Designing an antibody Fv against ribosomal protein L37AE/L43A

Our target is ribosomal protein L37AE/L43A from Hyphomicrobiales: MNADDTITCPRCRQGLVIPVKVKRTGEVIYLCEECEAVWFSPDTIDYATFNYFNLYMERLGLPDSWAELERIQR

Our starting antibody Fv is: VH: EVQLVESGGGLVQPGGSLRLSCAASGFDMIYLIIHWVRQAPGKGLEWIGEIDPYNSFPNVHEKFKDRFTISVDKAKNSAYLQMNSLRAEDTAVYYCTRFDFEQGVPPPFDVWGQGTLVTVSS VL: DIQLTQSPSSLSASVGDRVTITCRASESVSVGGLNLLQWYQQKPGKAPKLLIYAASNLQSGVPSRFSGSGSGTDFTLTISSLQPEDFATYYCQQIHYPLTFGQGTKLEIK

The two are predicted to dock like this:
Amino acid sequence: MNADDTITCPRCRQGLVIPVKVKRTGEVIYLCEECEAVWFSPDTIDYATFNYFNLYMERLGLPDSWAELERIQR
Amino acid sequence: EVQLVESGGGLVQPGGSLRLSCAASGFDMIYLIIHWVRQAPGKGLEWIGEIDPYNSFPNVHEKFKDRFTISVDKAKNSAYLQMNSLRAEDTAVYYCTRFDFEQGVPPPFDVWGQGTLVTVSS
Amino acid sequence: DIQLTQSPSSLSASVGDRVTITCRASESVSVGGLNLLQWYQQKPGKAPKLLIYAASNLQSGVPSRFSGSGSGTDFTLTISSLQPEDFATYYCQQIHYPLTFGQGTKLEIK
């Protein structure tokens, strides 16, 4: 639990981008806690290259809910 | 057919306000980012900001943040640029354009409106 | 902000010439191995038209005489055989926040 585990969201510049795991698939995604922009690799976290959490979850056939996620501790 | 159409430009006095519209047709704006770009007469292109219709979160360049706001009306498939406290240097053609993030390589500004002229003069 | 500097600011050339325009970024425009640098053509009285995206990808409907190259901070737009309709101003653009354009290169055809 330190500052190196988080990055200020480049999309909204308000929230933190945190690594989370989708419980049912085991996939790790990088998700903004405020605007819910999503990235799939830490080296792609950028203003222009984001996706949307609800659309990602919809493509997986999963609920658009943070209950589907597990925060990754380090 | 995919189109963006700006409207609302015109002559306005310094200190005045003006609202520009960007109407989209042929695609649903909610899955794209709408950007505003302006060009002063004889000058280059200047990015103003954008709005993410999914979250209704605008991102406006710090230069304009205190005077310009960007909004979206999803039901009308339109985005708006509200300009306040206008100055002579805001005289420009204002364009809207789109950014499509779903194509693997981030999509560029592939569709632009025709532009709407704003003239700020006494 | 990432500043983009184009060279030259203007040039004159003849039909059939090979034309090269450069764009230098003040810092890298790469994300995850992609060079997020675009080229636009703008004719008088018209909106910009996308030519090249992600440094080297030719946009649909753009003639094959246009090509882009480069990586990191240094990029080039090439027109292999200049045509009369290529009279325009050309802009590079990067899309890290905040988005910026180069100052433009005006190409005049003799």

The site centres on a target loop running from Asp46 to Tyr52, with Arg11 to Gln14, Glu34, Cys35 and a few helical residues around it. Numbering is sequential along each chain, without an antibody scheme. The structures and the effect of every sequence change are inferred from computation, and nothing is measured. Each round builds on the best design so far, the parent sequence.

Round 1. We begin with light-chain I95M+Y97Q+L99M. On the target, Ala48 meets the isoleucine, Arg13 the tyrosine, and Tyr47 both the tyrosine and the leucine. Should these replacements be made, recognition is predicted to deteriorate, so we set them aside. No reliable bound arrangement emerges, and we cannot single out a culprit.

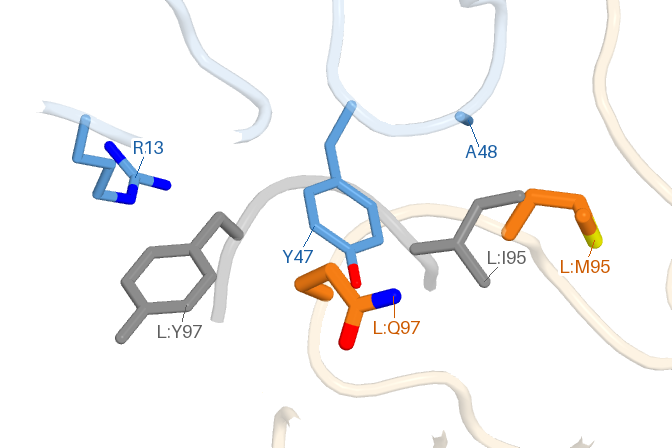
Light-chain Y97Q and I95M, with old side chains gray, new ones orange, and target Arg13, Tyr47 and Ala48 blue. Each close-up shows one of several predicted models, with close polar atoms joined by dashes; the text counts only contacts that most of the models share.

Round 2. Light-chain H96Y replaces a histidine that hydrogen-bonds to target Asp46. If it is made, predicted binding is likely to be far poorer, and the histidine stays. The modelled complex is too uncertain to read, but a bulky neutral ring may be a poor partner for that carboxylate.

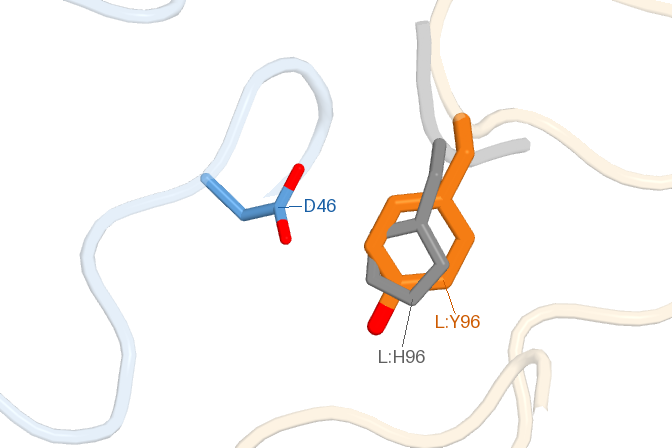
Light-chain H96Y beside target Asp46.

Round 3. Heavy-chain Y54M removes a tyrosine that rests against target Tyr52 and Asn54 and hydrogen-bonds to the latter. It makes predicted binding about the same, so the parent sequence stands. Methionine lies against target Tyr52 and Leu55, and that nonpolar contact may offset the lost bond.

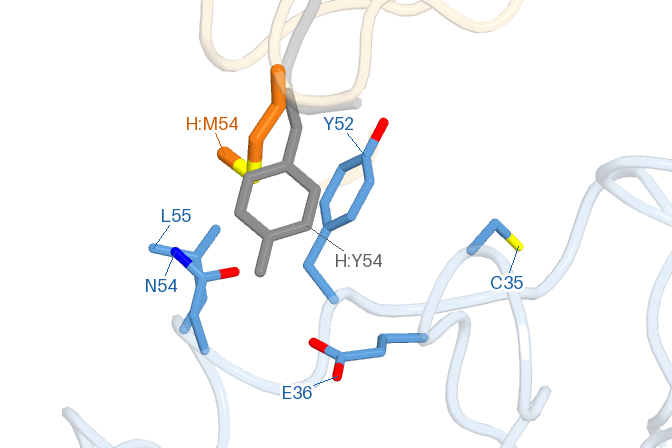
Heavy-chain Y54M with target Tyr52, Asn54 and Leu55.

Round 4. Heavy-chain F57Y adds a hydroxyl to a ring lying on target Cys12 and Cys35. The prediction: no real change in binding, and we keep phenylalanine. Tyrosine only grazes target Arg11 and Cys12, which suggests that close packing here is not essential.

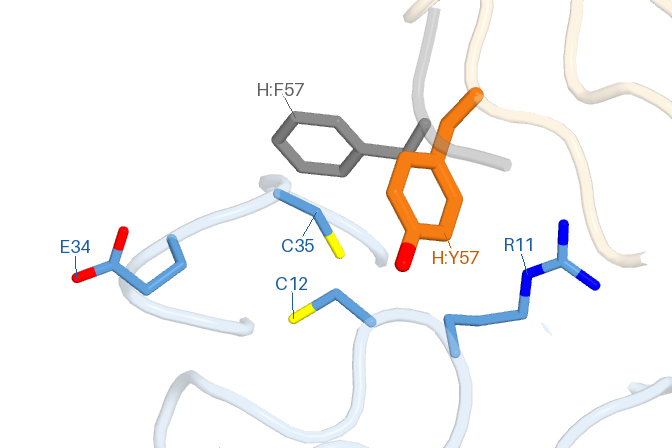
Heavy-chain F57Y with target Arg11, Cys12, Glu34 and Cys35.

Round 5. Heavy-chain F99W enlarges a CDR-H3 ring that sits against target Ala48. Should it be made, recognition is expected to improve, and this becomes the parent sequence. Tryptophan touches the same alanine. Its broader face may cover that small residue better, though no new contact explains the gain.

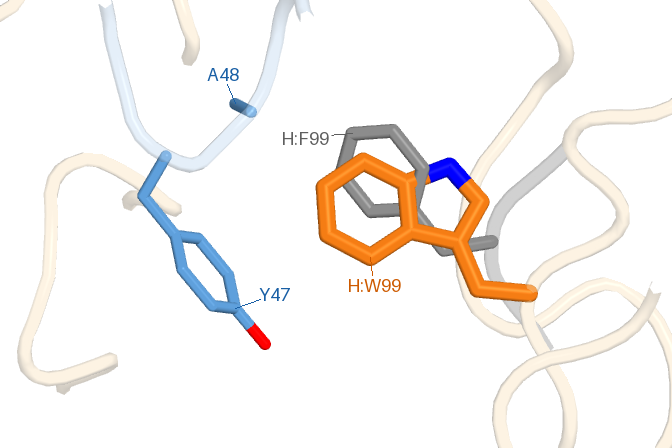
Heavy-chain F99W with target Tyr47 and Ala48.

Round 6. Light-chain L99Y replaces a leucine in contact with target Tyr47. If it is made, modelled binding is likely to be poorer, so leucine stays. Tyrosine still meets Tyr47, but heavy-chain Asn59 moves its hydrogen bond from the target's Arg11 backbone to Tyr47. The larger ring may be crowding this corner.

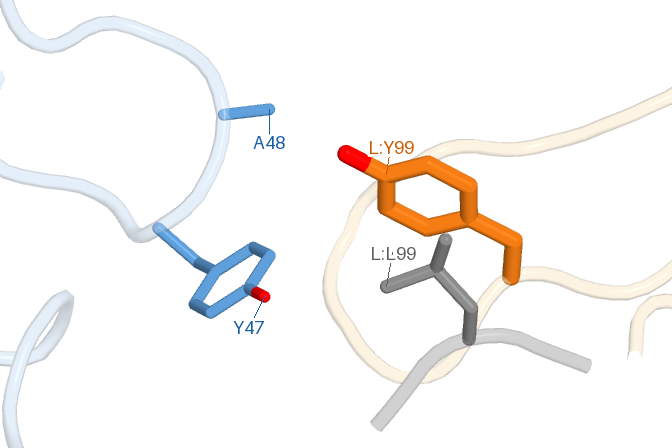
Light-chain L99Y with target Tyr47 and Ala48.

Round 7. Light-chain I95L shifts the branch point of a side chain touching target Ala48. It makes computed binding essentially no different and is not adopted. Leucine keeps the contact, so either nonpolar shape seems to serve.

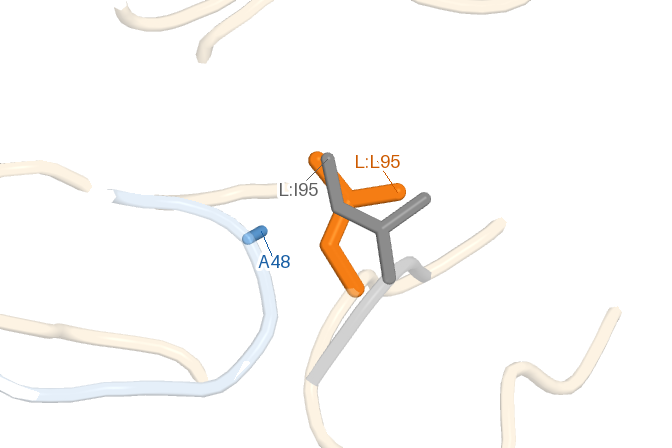
Light-chain I95L beside target Ala48.

Round 8. Now we combine heavy-chain E50Y+Y54R with light-chain Y97L. In the starting model, the glutamate forms a salt bridge with target Arg11 and a hydrogen bond with Tyr47. The heavy-chain tyrosine meets target Tyr52 and Asn54, and the light-chain one Arg13 and Tyr47. The prediction: a far worse binder, which we discard. There is no trustworthy placement to inspect. Losing the acid near Arg11 is one possible cause, but it is not tested alone.

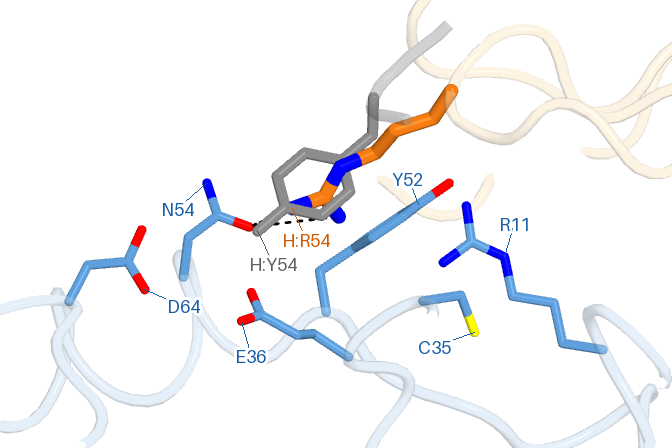
Heavy-chain Y54R with target residues including Glu36, Tyr52 and Asn54.

Round 9. Heavy-chain N59E replaces an asparagine hydrogen-bonded to the backbone of target Arg11. Should it be made, predicted recognition continues much as before, and so does the parent sequence. Glutamate forms a salt bridge with target Arg13 and touches Tyr47. However, the backbone bond goes and heavy-chain Lys65 comes near Arg13, positive against positive, so gains and losses may cancel.

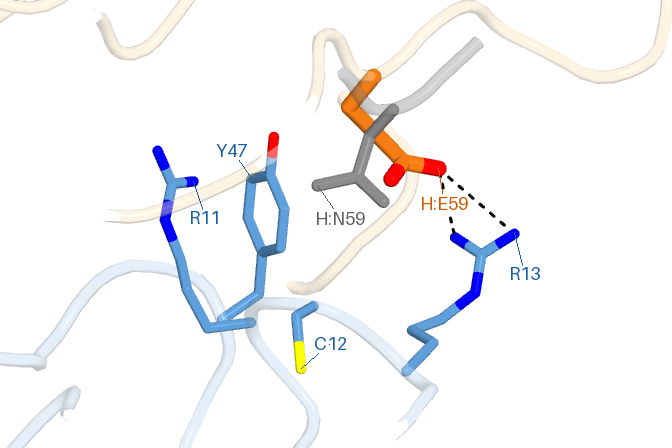
Heavy-chain N59E with target Arg11, Arg13 and Tyr47.

Round 10. Light-chain I95E puts an acid where isoleucine meets target Ala48. It makes predicted binding far weaker and is dropped. We get no dependable structure. Since leucine is tolerated here, the likely cost is burying a charge beside a methyl group.

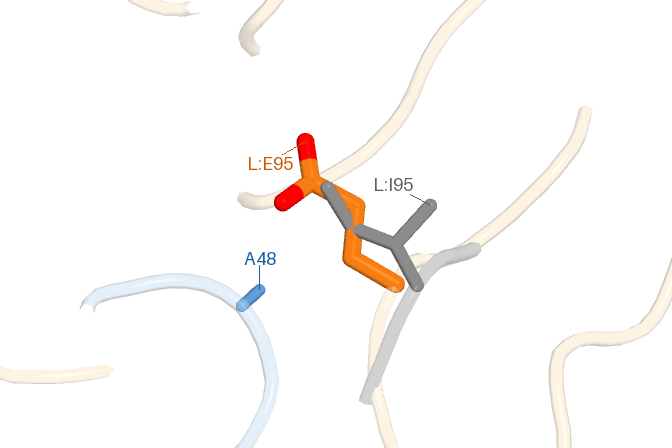
Light-chain I95E, overlaid on the parent's pose, beside target Ala48.

Round 11. Heavy-chain F101N removes a ring that contacts target Phe50 and Tyr52. If it is made, computed binding is likely to be comparable, and the parent sequence is unchanged. Asparagine retains only the Phe50 contact, so the contact with Tyr52 appears dispensable.

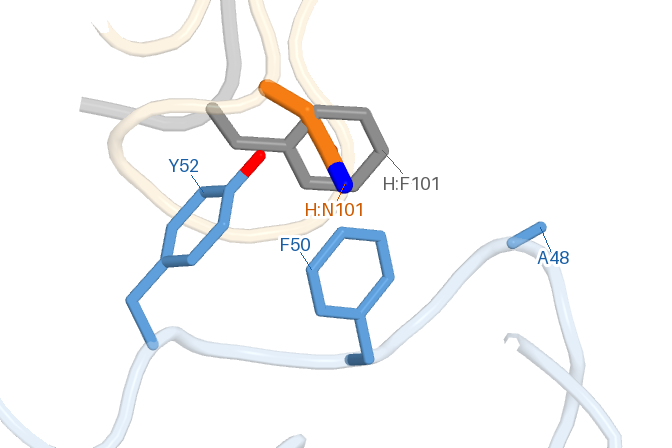
Heavy-chain F101N with target Ala48, Phe50 and Tyr52.

Round 12. Light-chain H96R revisits the histidine hydrogen-bonded to target Asp46. The prediction: a better binder, which we carry forward. Arginine lies against the aspartate and forms a salt bridge with it. Given how tyrosine fares here, complementary charge is a likelier explanation than size.

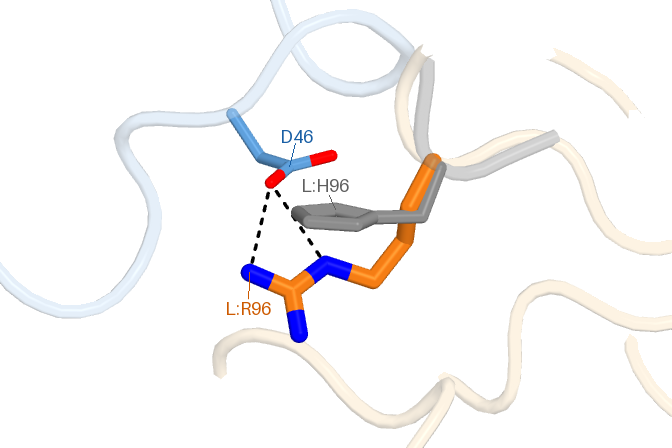
Light-chain H96R beside target Asp46.

Round 13. Light-chain Y97F takes the hydroxyl off a ring resting on target Arg13 and Tyr47. Should it be made, recognition is expected to continue about unaltered, and we retain tyrosine. Phenylalanine holds both contacts, suggesting that the ring does the work.

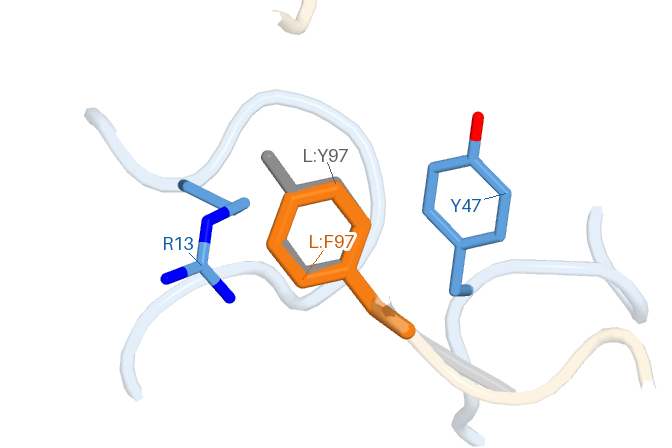
Light-chain Y97F with target Arg13 and Tyr47.

Round 14. Here we combine heavy-chain Y54R+F101Y with light-chain L34Y. The old tyrosine meets target Tyr52 and Asn54, the phenylalanine meets Phe50 and Tyr52, and the leucine just brushes Thr49. If these replacements are made, predicted binding is likely to be better, and all three enter the parent sequence. Heavy-chain Arg54 rests on target Tyr52 and hydrogen-bonds to it. Heavy-chain Tyr101 contacts target Ala48 and Phe50 and hydrogen-bonds to their backbone, while light-chain Tyr34 settles against target Thr49. Elsewhere, heavy-chain Gln103 gains a hydrogen bond to target Arg59, and heavy-chain Tyr31 lets go of target Tyr52, Asn54 and Leu55. Pairing packing with hydrogen bonds plausibly helps, but this round cannot divide the credit.

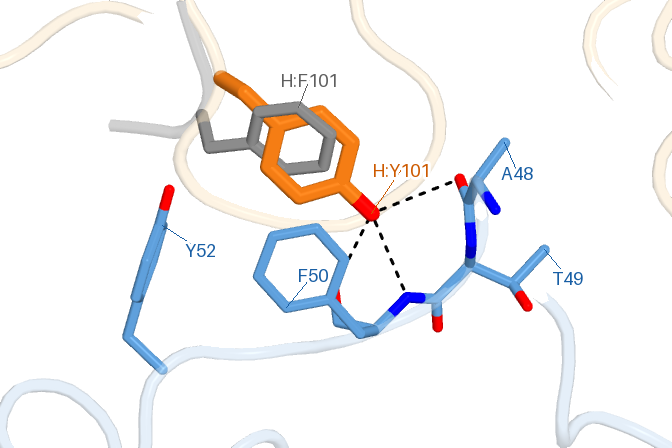
Heavy-chain F101Y with target Ala48, Thr49, Phe50 and Tyr52.

Round 15. Heavy-chain R54Y reverses one of those replacements, removing the arginine bonded to target Tyr52. It makes modelled binding weaker, so arginine contributes in this setting and stays. Tyrosine regains its old contacts with target Tyr52 and Asn54, but heavy-chain Tyr101 loses both its packing and its hydrogen bond at target Ala48. Arginine may therefore help partly by letting CDR-H3 sit better.

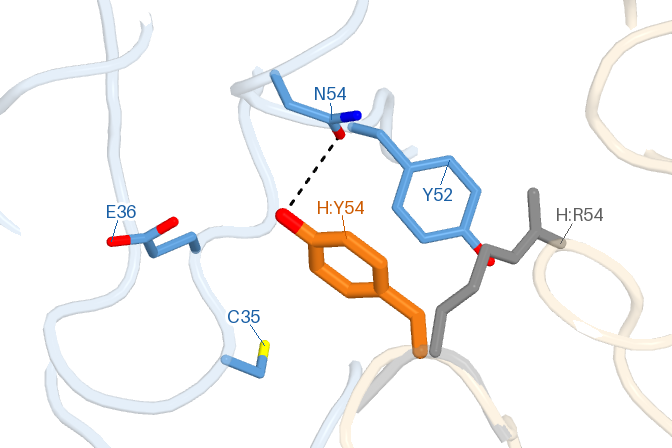
Heavy-chain R54Y with target Cys35, Glu36, Tyr52 and Asn54.

Round 16. We try heavy-chain I33K+Y101P with light-chain V31Y. The isoleucine skims target Phe50 and Tyr52, the tyrosine bonds to the backbone of Ala48 and Phe50, and the valine rests on Thr44 and Asp46. The prediction: a far worse binder, and none is kept. Light-chain Tyr31 spreads over target Asp43 to Asp46 and hydrogen-bonds to the Ile45 backbone. Heavy-chain Lys33 bonds to target Tyr47 and touches Phe50, but brings its positive charge near Arg11. Proline touches target Tyr52 and forfeits the backbone bonds. Repulsion and lost bonds may outweigh the added contacts, though we cannot separate their effects.

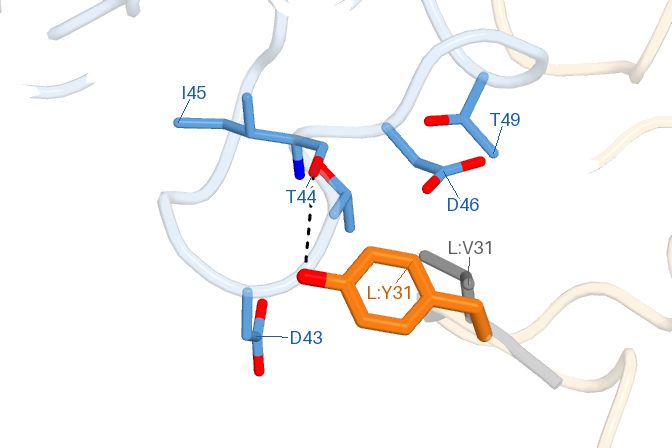
Light-chain V31Y with target Asp43, Thr44, Ile45 and Asp46.

Round 17. We take heavy-chain D52T+G104D with light-chain L99F. The aspartate forms a salt bridge with target Arg11 and a hydrogen bond with Tyr52. The glycine lightly skirts target Ala48 to Asn51, and the leucine meets Tyr47. Should these replacements be made, recognition is predicted to deteriorate sharply, so the parent sequence stands. Threonine still touches Tyr52 but offers Arg11 only a hydrogen bond, the new aspartate finds no lasting partner, and phenylalanine stays on Tyr47. Heavy-chain Arg54 and Tyr101 also lose their hydrogen bonds to target Tyr52 and Ala48, respectively. The missing salt bridge and the extra bulk could each contribute.

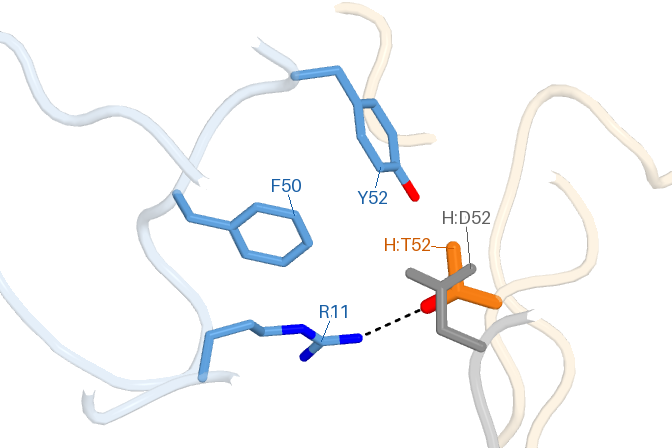
Heavy-chain D52T with target Arg11, Phe50 and Tyr52.

The best design overall comes from round 14 and carries heavy-chain Y54R+F99W+F101Y and light-chain L34Y+H96R. It is predicted to bind far better than the start, and its interface is modelled with confidence.

Its sequence is: VH: EVQLVESGGGLVQPGGSLRLSCAASGFDMIYLIIHWVRQAPGKGLEWIGEIDPRNSFPNVHEKFKDRFTISVDKAKNSAYLQMNSLRAEDTAVYYCTRWDYEQGVPPPFDVWGQGTLVTVSS VL: DIQLTQSPSSLSASVGDRVTITCRASESVSVGGYNLLQWYQQKPGKAPKLLIYAASNLQSGVPSRFSGSGSGTDFTLTISSLQPEDFATYYCQQIRYPLTFGQGTKLEIK

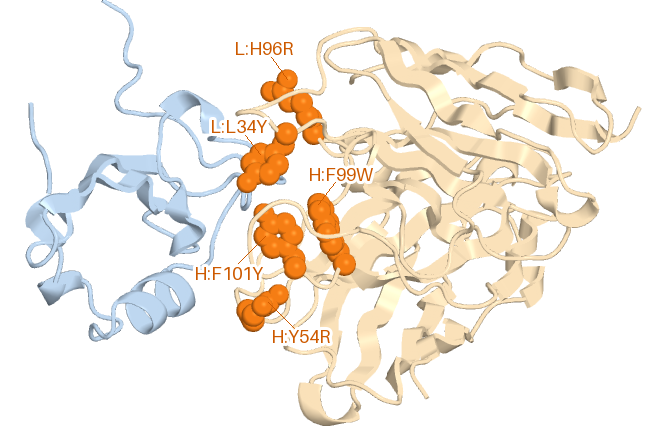
The whole final complex, with the target pale blue, the binder pale orange, and side chains that differ from the start as orange spheres.

So what does this target want? Around its Tyr47 and Ala48, the predictions favor nonpolar cover: tryptophan at heavy-chain 99, isoleucine or leucine at light-chain 95, an aromatic ring at light-chain 97 and leucine at light-chain 99. They favor arginine at light-chain 96, facing target Asp46, and at heavy-chain 54, facing target Tyr52. Tyrosines at heavy-chain 101 and light-chain 34, and acids at heavy-chain 50 and 52, also belong to the preferred design, though their support comes only from combined replacements. Heavy-chain 57 and 59 tolerate the changes tried.

The predictions argue against an acid at light-chain 95 and against tyrosine at light-chain 96 or 99. More tentatively, they discourage removing acids or adding positive charge near target Arg11, and giving up the hydrogen bonds to the backbone of target Ala48 and Phe50.